Designing a minibinder against a Lachnospiraceae regulator

The binder covers a largely helical surface of its target, a predicted transcriptional regulator from Lachnospiraceae. Valines, cysteines and phenylalanines make much of this surface hydrophobic, with polar side chains and loops around it. The binder has 74 residues. All structures and binding outcomes here are in silico predictions, not measurements.

Target sequence: MSLQELVIIRLNNIIKKKGITVNEAAKRSHIAPPALKNILYGNEENIGVVTLCKLCQGLEMTVSEFFGDEMFERK

Starting binder: QLLSSEEALEEYDNPRAQRFYRRMGKKWDKVQKEIAEMEKKGASQKEIVRKMYAIVQYIFDALQEFEAEEAALQ

Structure prediction before any mutation:
Amino acid sequence: MSLQELVIIRLNNIIKKKGITVNEAAKRSHIAPPALKNILYGNEENIGVVTLCKLCQGLEMTVSEFFGDEMFERK
Amino acid sequence: QLLSSEEALEEYDNPRAQRFYRRMGKKWDKVQKEIAEMEKKGASQKEIVRKMYAIVQYIFDALQEFEAEEAALQ
């Protein structure tokens, strides 16, 4: 499983846990809702790193919290 | 894909933001090439994630500083 696939899973889990819609997550992150949907559906070849950083800001996650999940420590 | 997906970022008409995003995209591309080389050499996922974390943390901090400077110009 690639790191990008892990990032997508992490994002989906955070959004679900916060109980907000994808549209709301996109608004909080200053990202167009269709662009976030494409990311979460796995339709993007590469996720932009500034986009990831804005998502962390909007989801109120530090970089340490985002990558601190045990999913990143396996393998 | 670089950081400069204009459709994903609402600040696409701001030349200062575009320059910032382009600079961060170049740093990201360099690290991605380094990660690809690490994978060819058999680096563990832990080593690769640590490299990724470092560049994401750097860009996150730079983004916060950039946004603070933009807010001060308002």

Each trial mutates the incumbent, the best design so far, and is compared with it.

Trial 1. In the binder's third helix, Y53 rests against target V63 and S64. What does Y53K do?

Result: Predicted affinity increases greatly, and this design becomes the incumbent. K53 lies along target S64 and F67, while the distant binder S5 gains hydrogen bonds to target T51 and the G48 backbone. A slender, flexible side chain may let the whole binder settle better than the ring does.

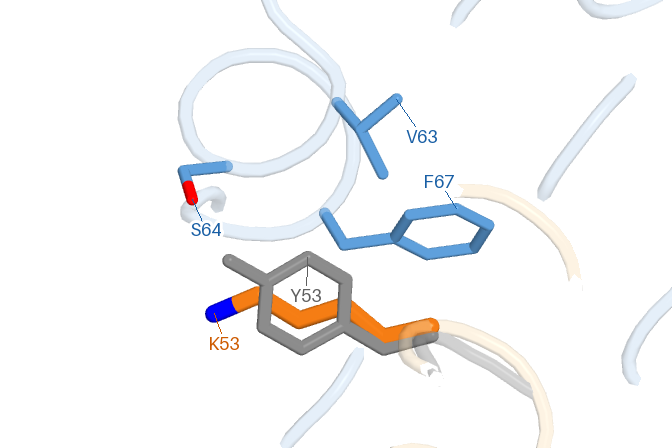
Y53K beside target V63, S64 and F67, with the old side chain gray, the new one orange and target residues blue. Each close-up shows one of several predicted models, with close polar atoms joined by dashes; the description keeps to bonds found in a majority of the models.

Trial 2. Binder E6, in the first helix, touches target G48 and V50 and hydrogen-bonds to T51 and the backbone of V49, V50 and T51. How does the shorter acid of E6D fare?

Result: It comes out behind in the prediction and is dropped. D6 keeps no stable contact, and binder S5 loses contacts with target T51. In this pose, aspartate seems too short to reach the backbone.

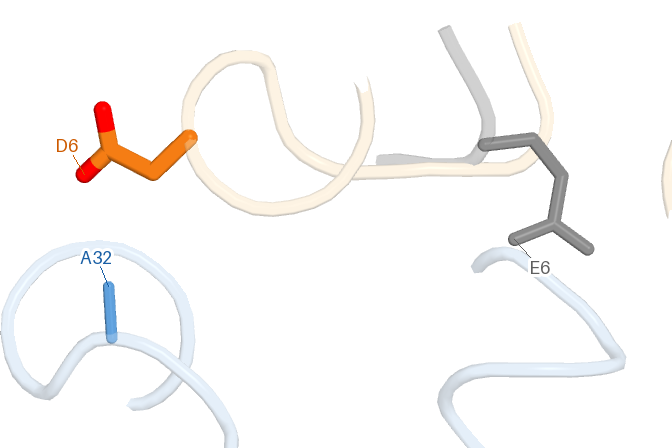
E6D near target A32, with the old binder laid onto the new pose.

Trial 3. Binder I59, in the third helix, meets target V49 and C53. What follows when I59V removes a methyl group?

Result: The calculation favors it, making it the new incumbent. V59 keeps both partners and adds target V50. Binder A8 and E10 form backbone hydrogen bonds with target A32 and H30, and binder L9 trades target T51 for I31. The smaller side chain probably allows a closer fit.

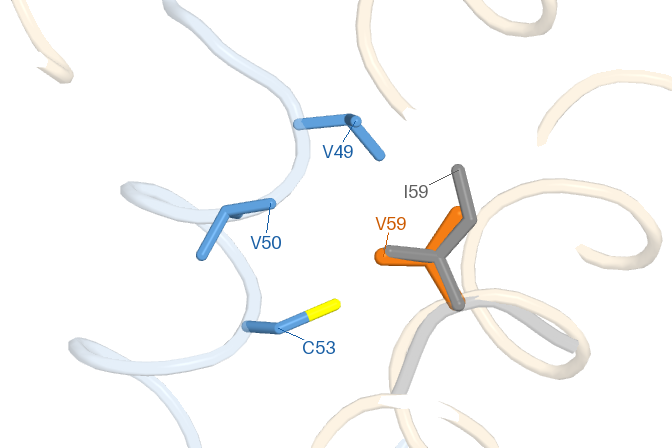
I59V with target V49, V50 and C53.

Trial 4. Binder E6 still touches target G48 and V50 and bonds to the backbone from V49 to T51. What does E6D do alongside V59?

Result: The ranking is about level, and E6 stays. This time D6 keeps those contacts and adds bonds to target T51, but binder A8, L9 and E10 lose their contacts with target H30 to A32. Aspartate can reach, then, though perhaps only by pulling its neighbors out of place.

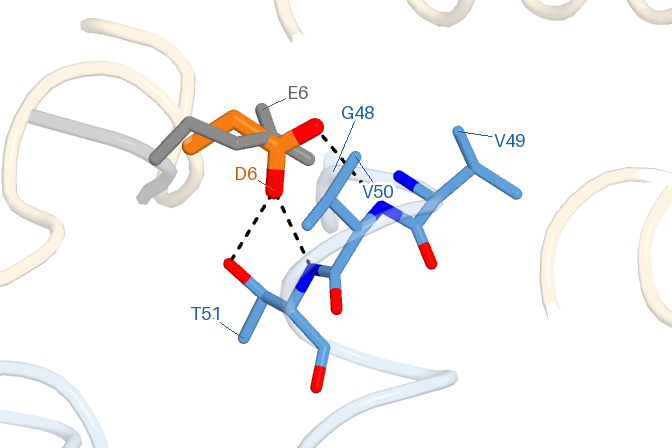
E6D with target G48, V49, V50 and T51.

Trial 5. From the third helix, binder M52 presses against target L3 and F67. What is the effect of M52Y?

Result: The mutant ranks lower and is set aside. Y52 adds target L52, but the pose shifts: binder Y21 gains a hydrogen bond to target K54, and binder S5 loses its bonds to G48 and T51. A rigid ring likely fits this hydrophobic spot less easily than pliable methionine.

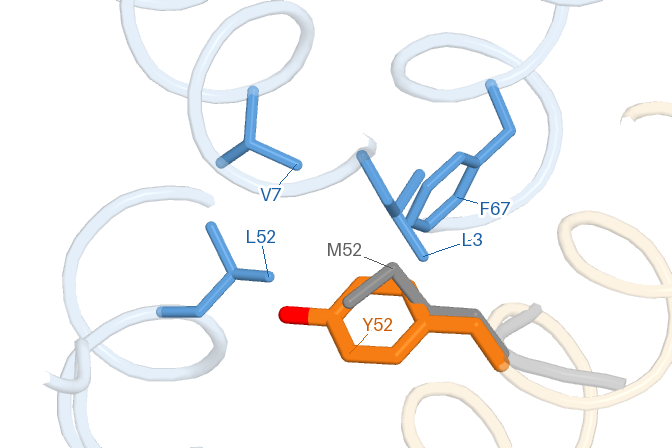
M52Y among target L3, V7, L52 and F67.

Trial 6. Binder Q45, in the third helix, hydrogen-bonds to the backbone of target M71, F72 and R74. How does the nonpolar Q45L compare?

Result: Predicted affinity is essentially unchanged, so Q45 remains. L45 gives up the bonds and nestles against target L6, F72 and R74. Hydrophobic contact apparently makes up for the lost polar ones.

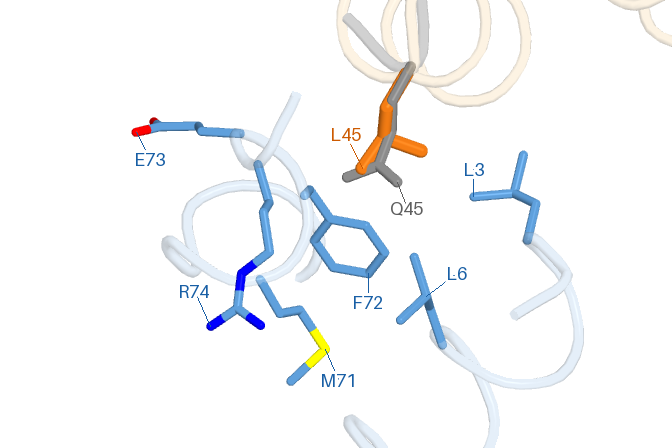
Q45L with target L3, L6, M71, F72, E73 and R74.

Trial 7. Binder F20, in the second helix, touches target V50. What happens when F20Y adds a hydroxyl?

Result: The design falls far behind in the prediction and is discarded. Y20 still touches V50, but binder S5 loses its bonds to target G48 and T51, while binder Y21 gains one to K54. The hydroxyl may be hard to accommodate here, though the contacts do not explain so large a drop.

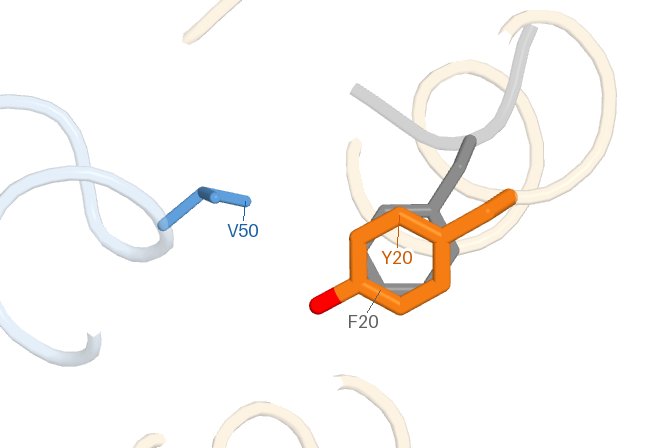
F20Y beside target V50.

Trial 8. On the loop after the first helix, binder L9 contacts target I31, V50 and K54. What comes of introducing a charge with L9D?

Result: The calculation has no clear preference, and L9 is retained. D9 has no lasting contact, and binder S5 loses some of its hold on target G48 and T51. The leucine's contacts seem dispensable, and weakened S5 contacts do not always bring a penalty.

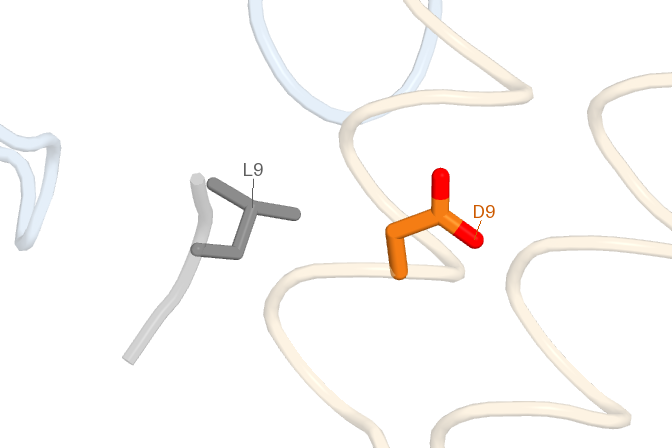
L9D, with the old binder laid onto the new pose and no target residue close enough to be drawn.

Trial 9. Binder Q57, in the third helix, lies against target V63. Does Q57I change the prediction?

Result: The two designs rank about equally, and the incumbent stands. I57 touches the same valine, while binder V59 loses target V50. This position appears to accept polar and nonpolar side chains alike.

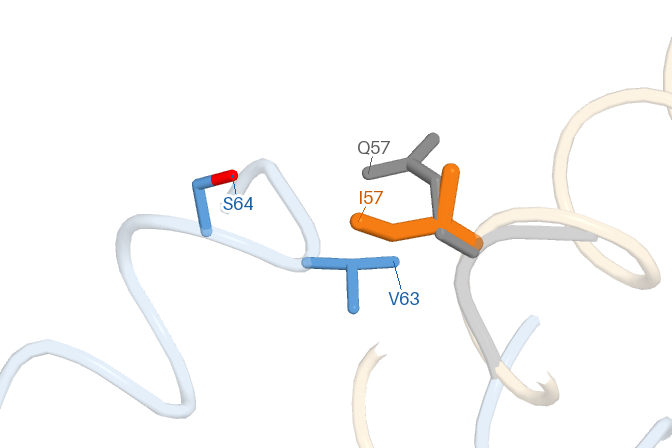
Q57I with target V63 and S64.

Trial 10. Binder L3, in the N-terminal loop, makes no consistent contact with the target. What does L3V do?

Result: Predicted affinity holds steady, and the mutation is not kept. V3 does not engage the target either, so the interface probably has little to gain or lose.

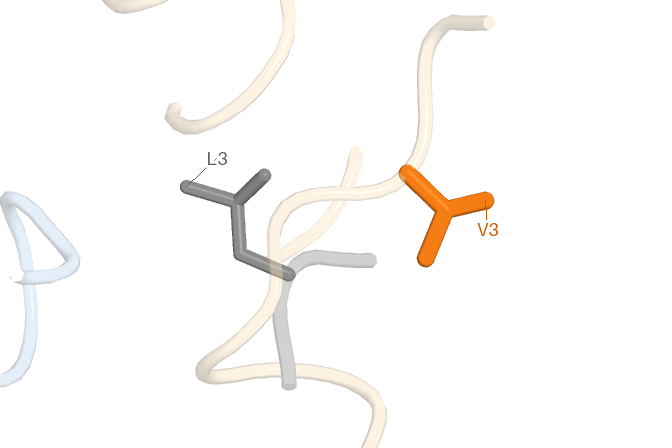
L3V, with the old binder laid onto the new pose and no target residue near enough to be drawn.

Trial 11. Binder K46, in the third helix, has no regular partner on the target. How does K46R fare?

Result: It comes out even in the prediction, so K46 stays. R46 forms a salt bridge with target E73, while binder F20 loses target V50 and binder Q45 loses its bond to F72. Those losses may offset the bridge, or the ion pair may be worth little in water.

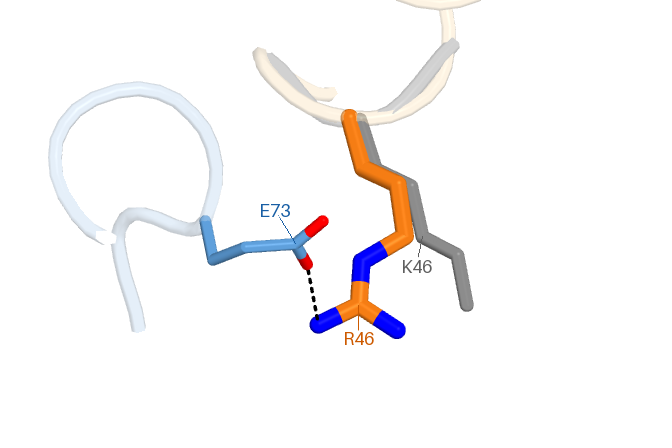
K46R beside target E73.

Trial 12. Binder L3 still has no stable contact. What happens with L3P?

Result: This design ranks higher and takes over as the incumbent. P3 sits against target G48, although binder V59 loses target V50. Proline restricts the backbone, which may hold the start of the binder against the glycine as leucine and valine do not.

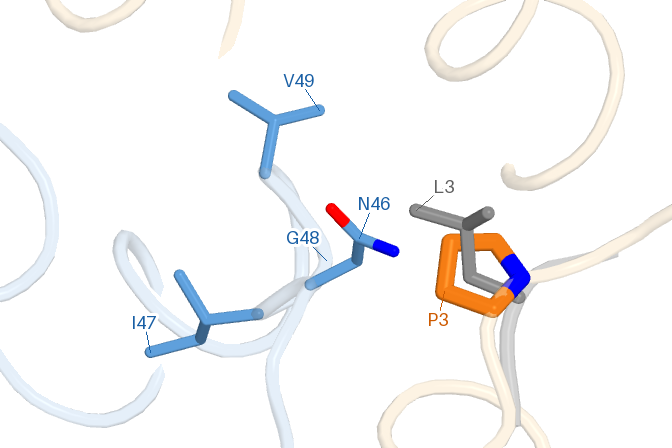
L3P with target N46, I47, G48 and V49.

Trial 13. Binder L63, in the third helix, spans target V50, C53, K54 and Q57. How does L63Y compare?

Result: Predicted affinity decreases, and L63 is kept. Y63 loses target C53 and Q57. Binder E11 gains a salt bridge with target K54, but binder P3 leaves G48 and binder S5 loses bonds to G48 and T51. The ring is probably too bulky to sit where leucine does.

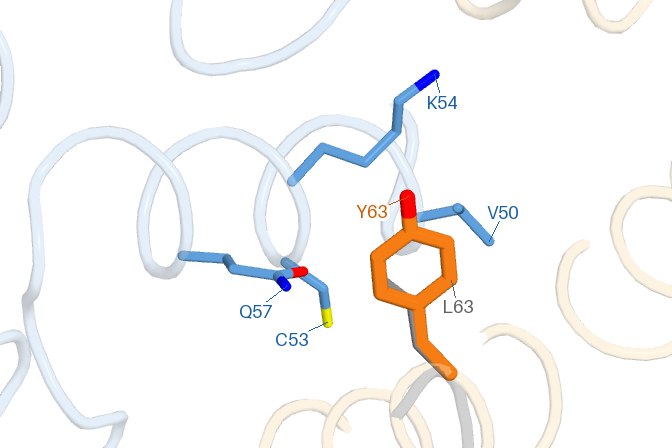
L63Y with target V50, C53, K54 and Q57.

Trial 14. Binder F60, also in the third helix, lies among target C53, C56, Q57 and V63. What does the hydroxyl of F60Y do?

Result: The ranking hardly moves, and F60 remains. Y60 keeps the same partners, suggesting room for the hydroxyl. Elsewhere, binder Q32 bonds to target N46 and binder V59 regains V50, while binder E6 loses a bond to T51.

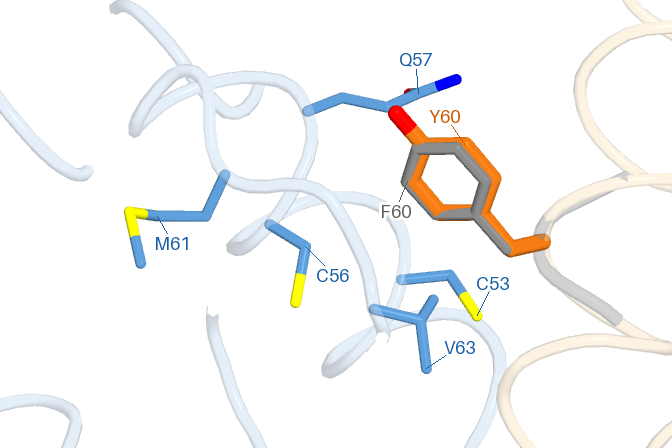
F60Y among target C53, C56, Q57, M61 and V63.

Trial 15. Binder Y21, in the second helix, leans on target V50. What is the effect of the larger ring in Y21W?

Result: The calculation strongly disfavors it, and the incumbent is unchanged. W21 still touches V50, but binder L9 loses that valine, binder E6 loses a bond to target T51, and binder L63 loses target Q57. Tryptophan likely crowds the residues gathered around V50.

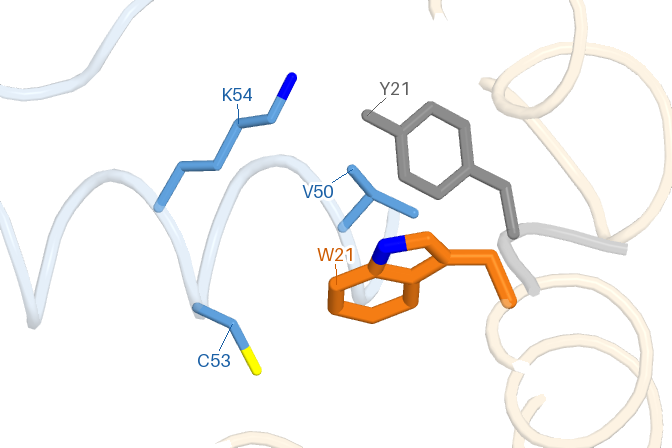
Y21W with target V50, C53 and K54.

Trial 16. Binder Q45 still bonds to the backbone of target M71, F72 and R74. How does Q45L fare with P3 in place?

Result: It again ties in the prediction and is not adopted. L45 meets target L6, F72 and R74, and binder I48 picks up target L3. Either chemistry seems to serve here.

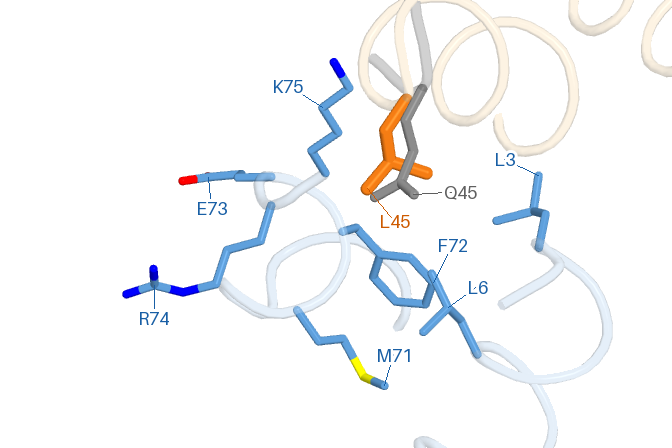
Q45L with target L3, L6, M71, F72, E73, R74 and K75.

Trial 17. Binder V59 touches target V49 and C53. What follows from V59R?

Result: The mutant ranks far lower and is rejected. The model cannot place it on the target with confidence, so its contacts are unknown. A long, charged side chain presumably has no room on a hydrophobic patch where valine is preferred even to isoleucine.

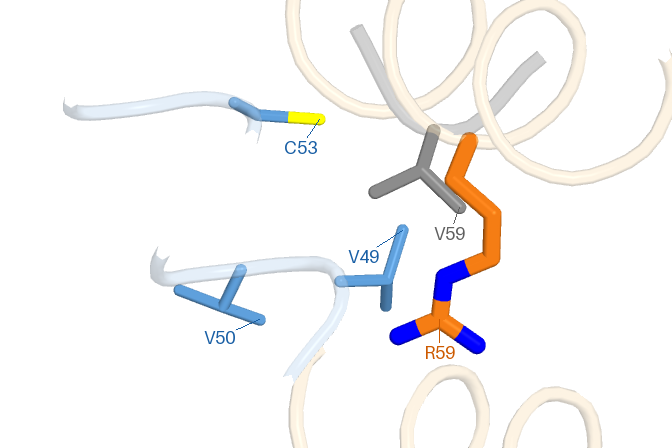
V59R with target V49, V50 and C53.

The best design overall comes from trial 12 and carries Y53K, I59V and L3P. It ranks far higher than the starting binder, and its interface is predicted with confidence.

Final binder: QLPSSEEALEEYDNPRAQRFYRRMGKKWDKVQKEIAEMEKKGASQKEIVRKMKAIVQYVFDALQEFEAEEAALQ

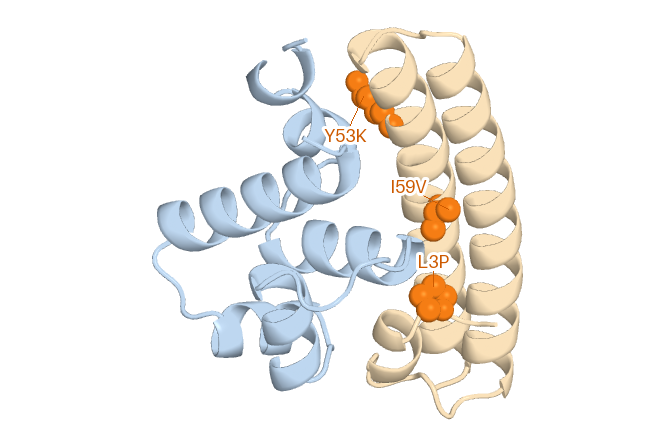
The final complex, with the target pale blue, the binder pale orange and side chains that differ from the start as orange spheres.

The predictions favor a close hydrophobic fit over target V49, V50 and C53, extending to V63 and F67. On the binder's third helix, that means a small valine at 59, leucine at 63, flexible methionine at 52, and lysine rather than tyrosine at 53. Binder position 60 takes phenylalanine or tyrosine, while F20 and Y21 are the preferred rings beside target V50.

At the binder's N-terminus, the calculation favors proline at 3 against target G48, followed by S5 and E6 hydrogen-bonding to the stretch from G48 to T51. Aspartate at 6 is at best a tie. Binder positions 9, 45, 46 and 57 tolerate the substitutions tried without a predicted gain. The changes to avoid are added bulk at binder positions 20, 21, 52 and 63, and a long, charged side chain at 59.